User: Here is a YjcQ family protein from Faecalibaculum rodentium, the target: MSKTDLHVIVYKLLRYVYEFNRHGILPDLMNAHDLVPVPERYFNQAVRELSYGGFVRWTFLPCMEITLKGDEFLTENRQMQKARDFLGIEFEARLSGLFIQ

And here is the starting nanobody: EVQLVESGGGLVQTGGSLRLSCTASGSILNFLHMGWYRQVPGTQYELVAGIDINDNIKYEDSVKGRFTISRDNAKNTLYLQMNSLKPEDTGMYYCAGLDAETVRFSWGQGTQVTVSS

In silico complex, binder last:
């Protein structure tokens, strides 16, 4: 796996949406792209994959909300598990740091 | 880039009805989300009603039970049926969509709705 692997990008994006949502925040597309700093082409593909798959919903623009299907995908899908292992403790620490003042 | 054109606005009395249409220049399945937004003079834009590609629908609380969003994929048209209109519904109504290709918003030019007492 690499940082530009679509599964890694999808995992990062969905994980950010999940973490923000559980803290009561709905991240918008601009904030999400800042947190997943890949070329726009790759970012847009990840957004499309999450939307078509029903892993996020867009009932309040411009913000993303994770679905129950998205939560299950994040935790149980083999490629999501591989992406988590690839990103390792450094990514987990970065996530924790976003919510500490 | 798909263009959006609204129609169906006008002047109507309190308690009346209007049906807004938003016609896309291409397939409306090109949008991850479509919605109706309004701006009341002196206020910010607000979502009135939205529908996403998976048919999840959201209404602003003040319009629930009075407005119905729908789309006709064969006609590439988004609708807003507006019933039991009130003066506070007066404003410019915009159709907007999140383009799947660019992941950017496309906006129509708006249609005026005016509800008289």

How does it sit on the target?

Advisor: With each chain numbered sequentially, the binder's CDR3 lies along a target helix. Its backbone hydrogen-bonds to target Asn44 and Arg48, its Arg104 forms a salt bridge with target Glu40, and its Leu98 and Val103 meet target Leu29. All three CDRs touch target Trp58, on a strand, while the framework reaches the target loop at Phe60 and Leu61. Structures and effects on binding alike are computed by a predictive model, not measured.

User: How would binding shift if the binder took on phenylalanine in place of Val103?

Advisor: It would likely weaken sharply. This CDR3 valine nestles among target Leu29, Asn44 and Val47. The ring leaves Leu29 and reaches target Met30 and Arg48, while binder His33 loses its hydrogen bond to the backbone of target Trp58. The space seems too small for phenylalanine.

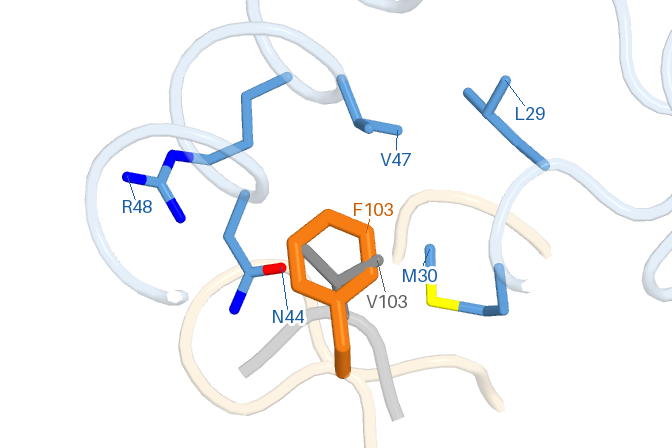
Phenylalanine (orange) in place of binder Val103 (gray), with target Leu29, Met30, Asn44, Val47 and Arg48 in blue. In every panel, a dashed line is a polar contact in that particular model; some don't hold up in repeat predictions, and the text doesn't count them.

User: Is tyrosine in place of the binder's Asp52 harmful or helpful to the complex?

Advisor: Very harmful, by prediction. The CDR2 aspartate rests against target Trp58. Tyrosine also reaches target Arg57, but the binder shifts, and its His33 loses hold of target Trp58 and Leu61. The added bulk may force that rearrangement.

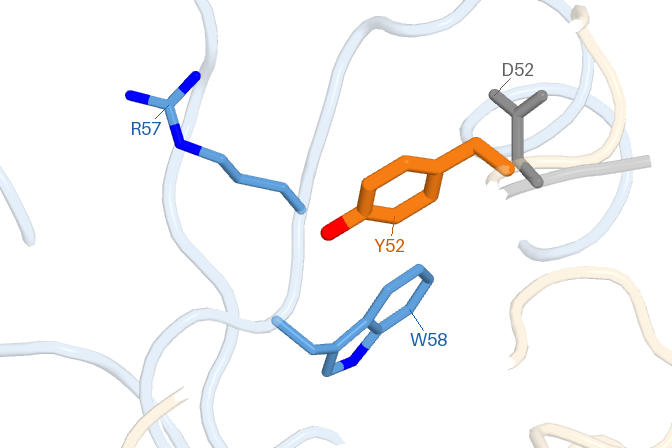
Tyrosine in place of binder Asp52 beside target Arg57 and Trp58, with the old binder laid onto the new pose.

User: Describe how the variant with threonine in place of Asp52 binds compared with the working design.

Advisor: It is predicted to bind far more weakly. Threonine is close to aspartate in size, but branched and uncharged. The variant cannot be placed reliably, so there are no new contacts to explain the loss.

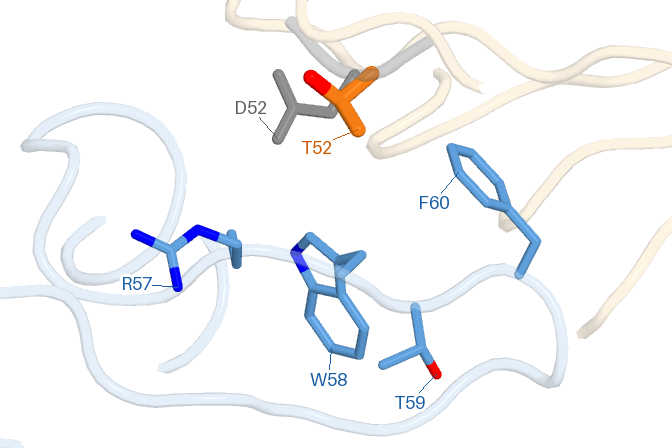
Threonine in place of binder Asp52, with target Arg57, Trp58, Thr59 and Phe60.

User: Would you keep or drop histidine in place of the binder's Val103?

Advisor: Drop it; predicted binding suffers badly. How this variant docks is uncertain, though a polar ring plausibly fits poorly where valine meets the hydrocarbon side chains of target Leu29 and Val47. The starting nanobody remains the working design.

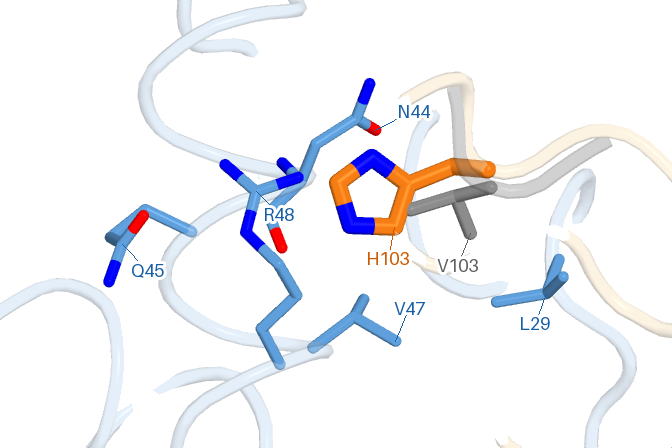
Histidine in place of binder Val103, laid onto the earlier design's pose near target Leu29, Asn44, Val47 and Arg48.

User: How would binding shift if the binder took on tyrosine in place of His33?

Advisor: It would probably strengthen, so Tyr33 joins the working design. This CDR1 histidine touches target Trp58 and Leu61 and hydrogen-bonds to the Trp58 backbone. Tyrosine gives up that bond and lies against target Trp58 and Pro62. Binder Tyr37 and Phe105 also leave target Leu61, and binder Lys58 leaves target Thr59. A broader aromatic face against tryptophan and proline may outweigh those losses.

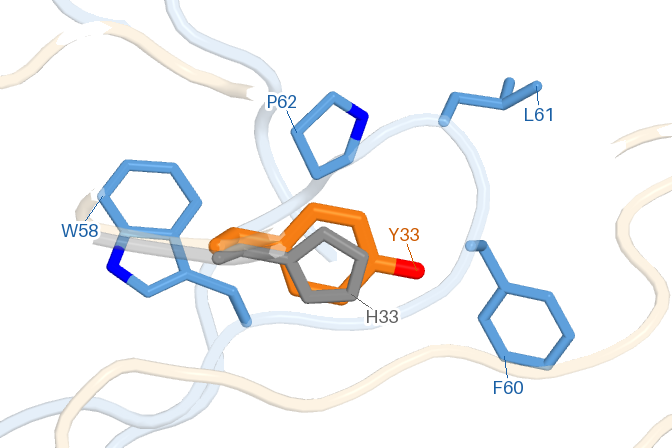
Tyrosine in place of binder His33, with target Trp58, Phe60, Leu61 and Pro62.

User: Is glutamate in place of the binder's Asp52 harmful or helpful?

Advisor: It is expected to do great harm. In the working design, Asp52 now hydrogen-bonds to the backbone of target Trp58 as well as leaning on that residue. Glutamate meets target Arg57 instead, and neighboring binder Asn54 and Asn56 lose their respective contacts with target Ser51 and Arg57. Since the charge is unchanged, the extra length is the likely problem.

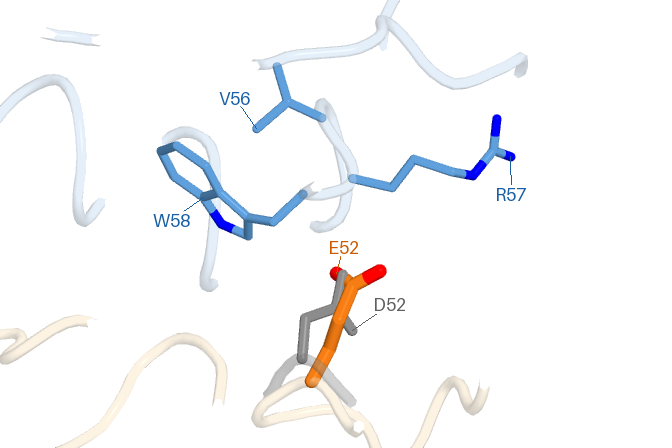
Glutamate in place of binder Asp52, with target Val56, Arg57 and Trp58.

User: Describe how a binder with methionine in place of Phe105 compares with the working design.

Advisor: It is predicted to bind more tightly, and Met105 is carried forward with Tyr33. Either side chain at this CDR3 position touches target Pro62, so the contacts do not explain the gain. Flexible methionine might settle against the loop more easily than a rigid ring.

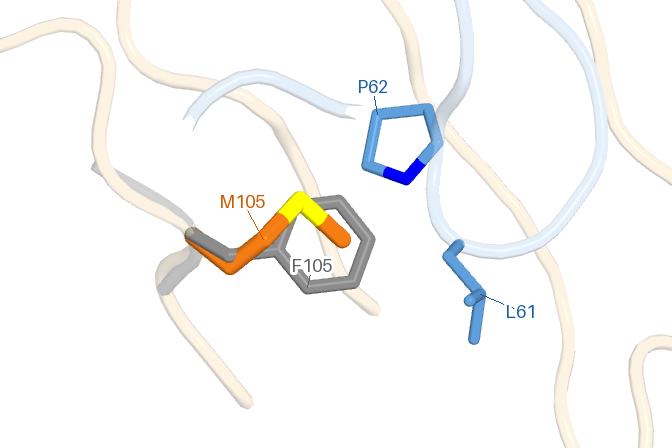
Methionine in place of binder Phe105, with target Leu61 and Pro62.

User: Would you keep or drop phenylalanine in place of the binder's Leu32?

Advisor: Either way; predicted binding is about the same, and the working design retains leucine. This CDR1 residue sits against Ser51 and Tyr52 on the target helix. Phenylalanine keeps both and adds target Val47, Arg48 and Trp58. However, binder Tyr33 trades target Pro62 for Phe60, and binder Asp52 loses its hydrogen bond to target Trp58. The gains and losses may cancel.

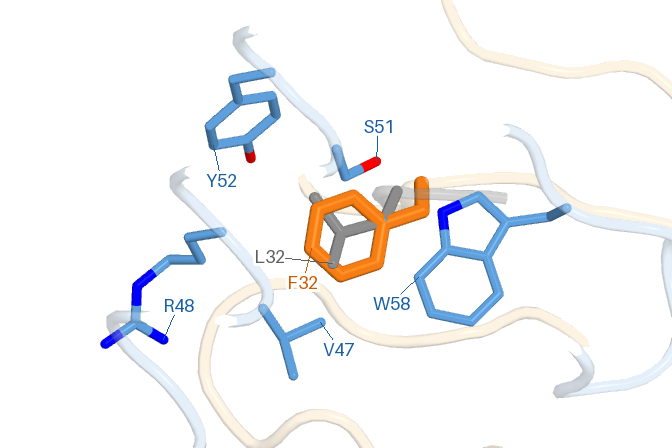
Phenylalanine in place of binder Leu32, with target Val47, Arg48, Ser51, Tyr52 and Trp58.

User: How would binding shift if the binder took on methionine in place of Leu98?

Advisor: It would likely weaken. This CDR3 leucine bridges target Leu29 and Trp58, whereas methionine touches only Trp58. Binder Tyr33 and Met105 also come away from target Pro62. Both side chains are hydrophobic, which suggests that leucine's shape matters.

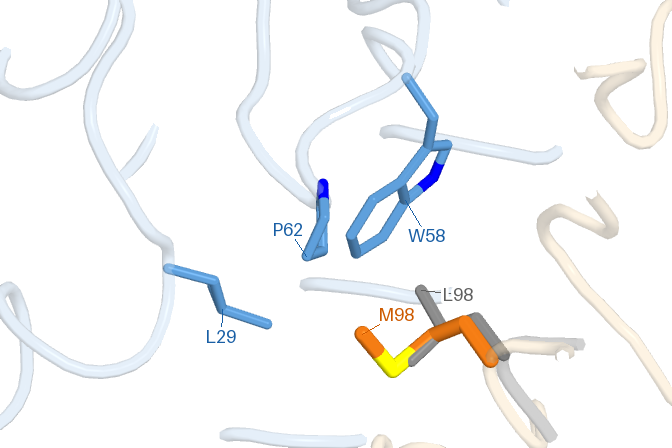
Methionine in place of binder Leu98, with target Leu29, Trp58 and Pro62.

User: Is valine in place of that same Leu98 harmful or helpful?

Advisor: Harmful, according to the prediction. Valine keeps target Trp58 and picks up target Pro62, and binder Leu32 gains a contact with Trp58. Yet target Leu29 is again let go, probably because valine is too short, and the new contacts apparently do not compensate.

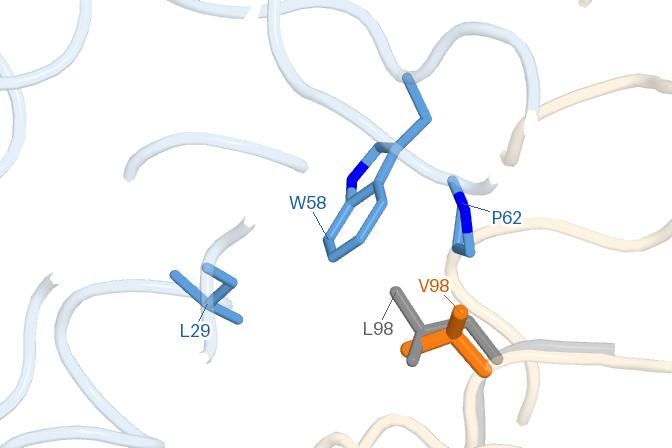
Valine in place of binder Leu98, with target Leu29, Trp58 and Pro62.

User: Describe how a binder with asparagine in place of Leu32 compares with the working design.

Advisor: Its computed binding is far weaker, and no dependable arrangement of the complex emerges. Asparagine is roughly leucine's size but polar. Given that phenylalanine is tolerated, the patch at target Ser51 and Tyr52 seems to need a hydrophobic partner.

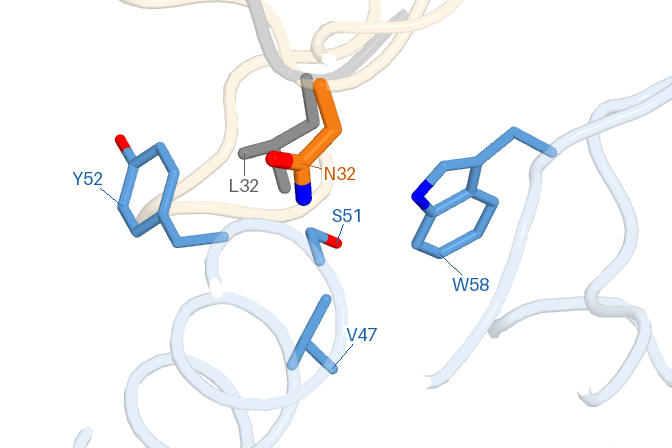
Asparagine in place of binder Leu32, laid onto the earlier design's pose near target Val47, Ser51, Tyr52 and Trp58.

User: Would you keep or drop phenylalanine in place of the binder's Asn54?

Advisor: Drop it; modelled binding falls steeply. This CDR2 asparagine hydrogen-bonds to the backbone of target Ser51. Phenylalanine touches target Tyr52 and Gly54, but its ring cannot make that bond. Binder Asp52 also loses its bond to target Trp58, so the mutation seems to undo CDR2's polar attachment to the target backbone.

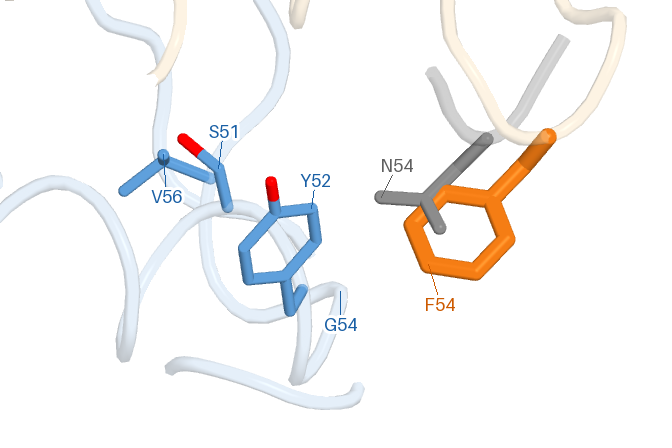
Phenylalanine in place of binder Asn54, with target Ser51, Tyr52, Gly54 and Val56.

User: How would binding shift if the binder took on proline in place of Leu98?

Advisor: It would likely weaken greatly. Where leucine spans target Leu29 and Trp58, proline makes no consistent contact. Binder Leu32 also slips off target Ser51, and binder Asp52 loses its hydrogen bond to target Trp58. Proline restricts the backbone and lacks an amide hydrogen, so it may distort CDR3 besides removing the bridge.

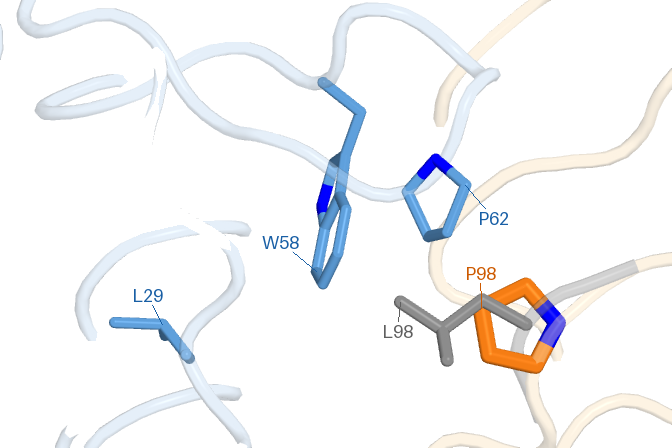
Proline in place of binder Leu98, with target Leu29, Trp58 and Pro62.

User: Is glutamine in place of the binder's Val103 harmful or helpful?

Advisor: Strongly harmful, the prediction says. Glutamine still meets target Asn44 and Val47, but both it and binder Leu98 lose target Leu29. The backbone hydrogen bond of binder Glu101 moves from target Arg48 to Asn44. With the earlier rounds at this position, that suggests a need for a compact, nonpolar side chain.

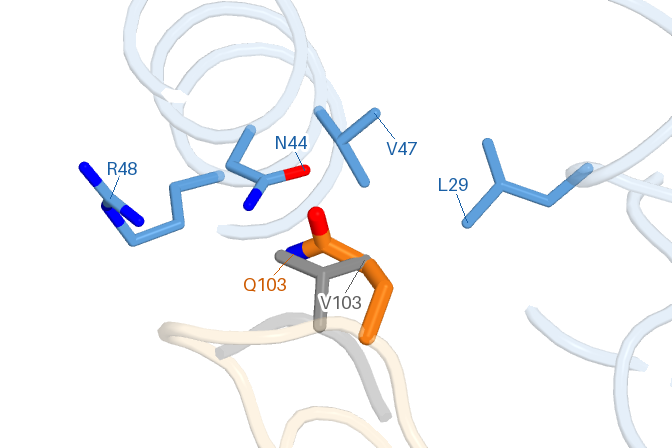
Glutamine in place of binder Val103, with target Leu29, Asn44, Val47 and Arg48.

User: Describe how a binder with proline in place of Lys58 compares with the working design.

Advisor: It is expected to bind more tightly, so Pro58 enters the working design. Going into this round, the CDR2 lysine lies against target Phe60; proline rests on target Thr59 instead. A small, rigid ring may fit beside the strand with less loss of freedom than a long, charged chain, though the swap of contacts alone does not establish why.

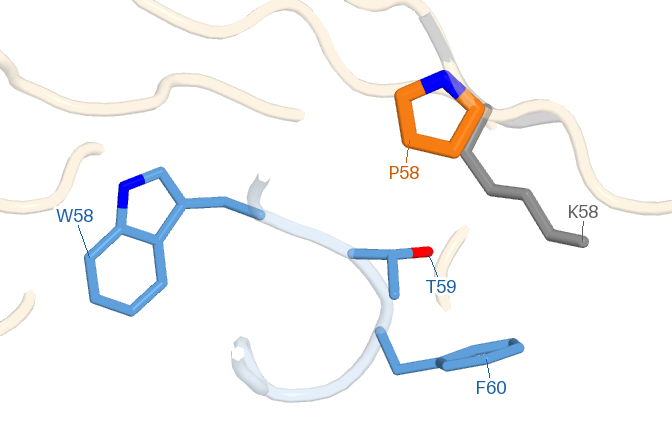
Proline in place of binder Lys58, with target Trp58, Thr59 and Phe60.

User: Would you keep or drop arginine in place of the binder's Asp52?

Advisor: Drop it; predicted binding suffers severely. A long, positive side chain replaces the short, negative one that bonds to the backbone of target Trp58. The variant's placement is too uncertain to tell whether size or charge is responsible.

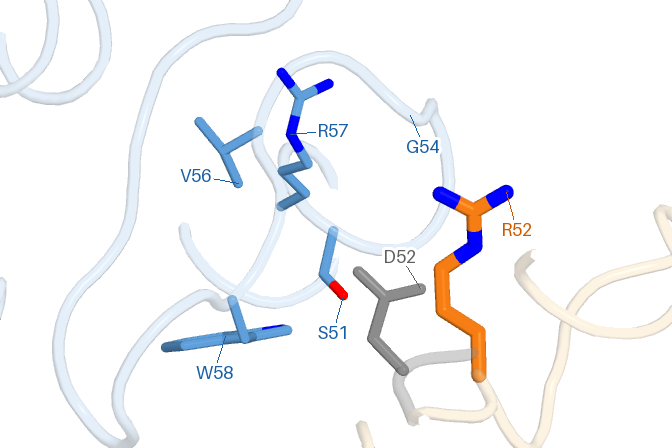
Arginine in place of binder Asp52, with target Ser51, Gly54, Val56, Arg57 and Trp58.

User: Which design comes out best overall?

Advisor: The one with tyrosine in place of His33, methionine in place of Phe105 and proline in place of Lys58. It is predicted to bind far better than the start, and its interface is modelled with confidence.

Its sequence is: EVQLVESGGGLVQTGGSLRLSCTASGSILNFLYMGWYRQVPGTQYELVAGIDINDNIPYEDSVKGRFTISRDNAKNTLYLQMNSLKPEDTGMYYCAGLDAETVRMSWGQGTQVTVSS

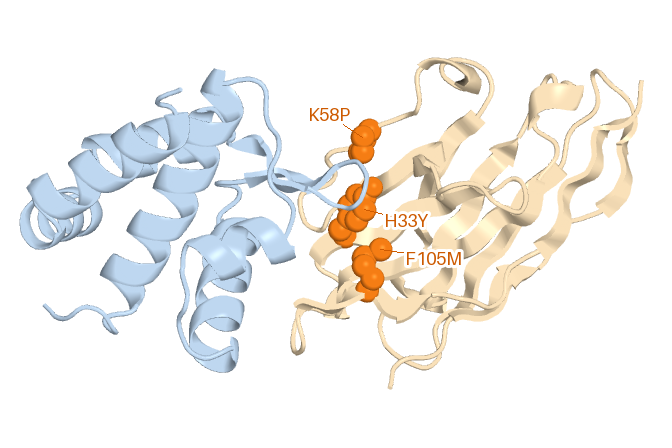
The whole final complex, with the target pale blue, the binder pale orange, and binder Tyr33, Pro58 and Met105 as orange spheres.

User: What does this target want from a binder?

Advisor: The predictions favor closely fitted hydrophobic contacts: binder Leu98 bridging target Leu29 and Trp58, a compact Val103 between target Leu29 and Val47, and leucine or phenylalanine at binder position 32 against target Ser51 and Tyr52. Along the target's strand and adjoining loop, they favor an aromatic Tyr33 on target Trp58 and Pro62, a flexible Met105 on that same proline, and Pro58 beside target Thr59.

They also favor short polar side chains that reach the target backbone, with binder Asp52 bonding to target Trp58 and binder Asn54 to target Ser51. The CDR3 backbone bonds to target Asn44 and Arg48 and the salt bridge from binder Arg104 to target Glu40 persist, though no round tests them directly.

In the binder, the predictions argue against replacing Asp52, even with glutamate, and against phenylalanine at 54, a polar residue at 32, larger or polar residues at 103, and substitutes at 98 that lose target Leu29. Extra contacts appear to offer little when they displace those already in place.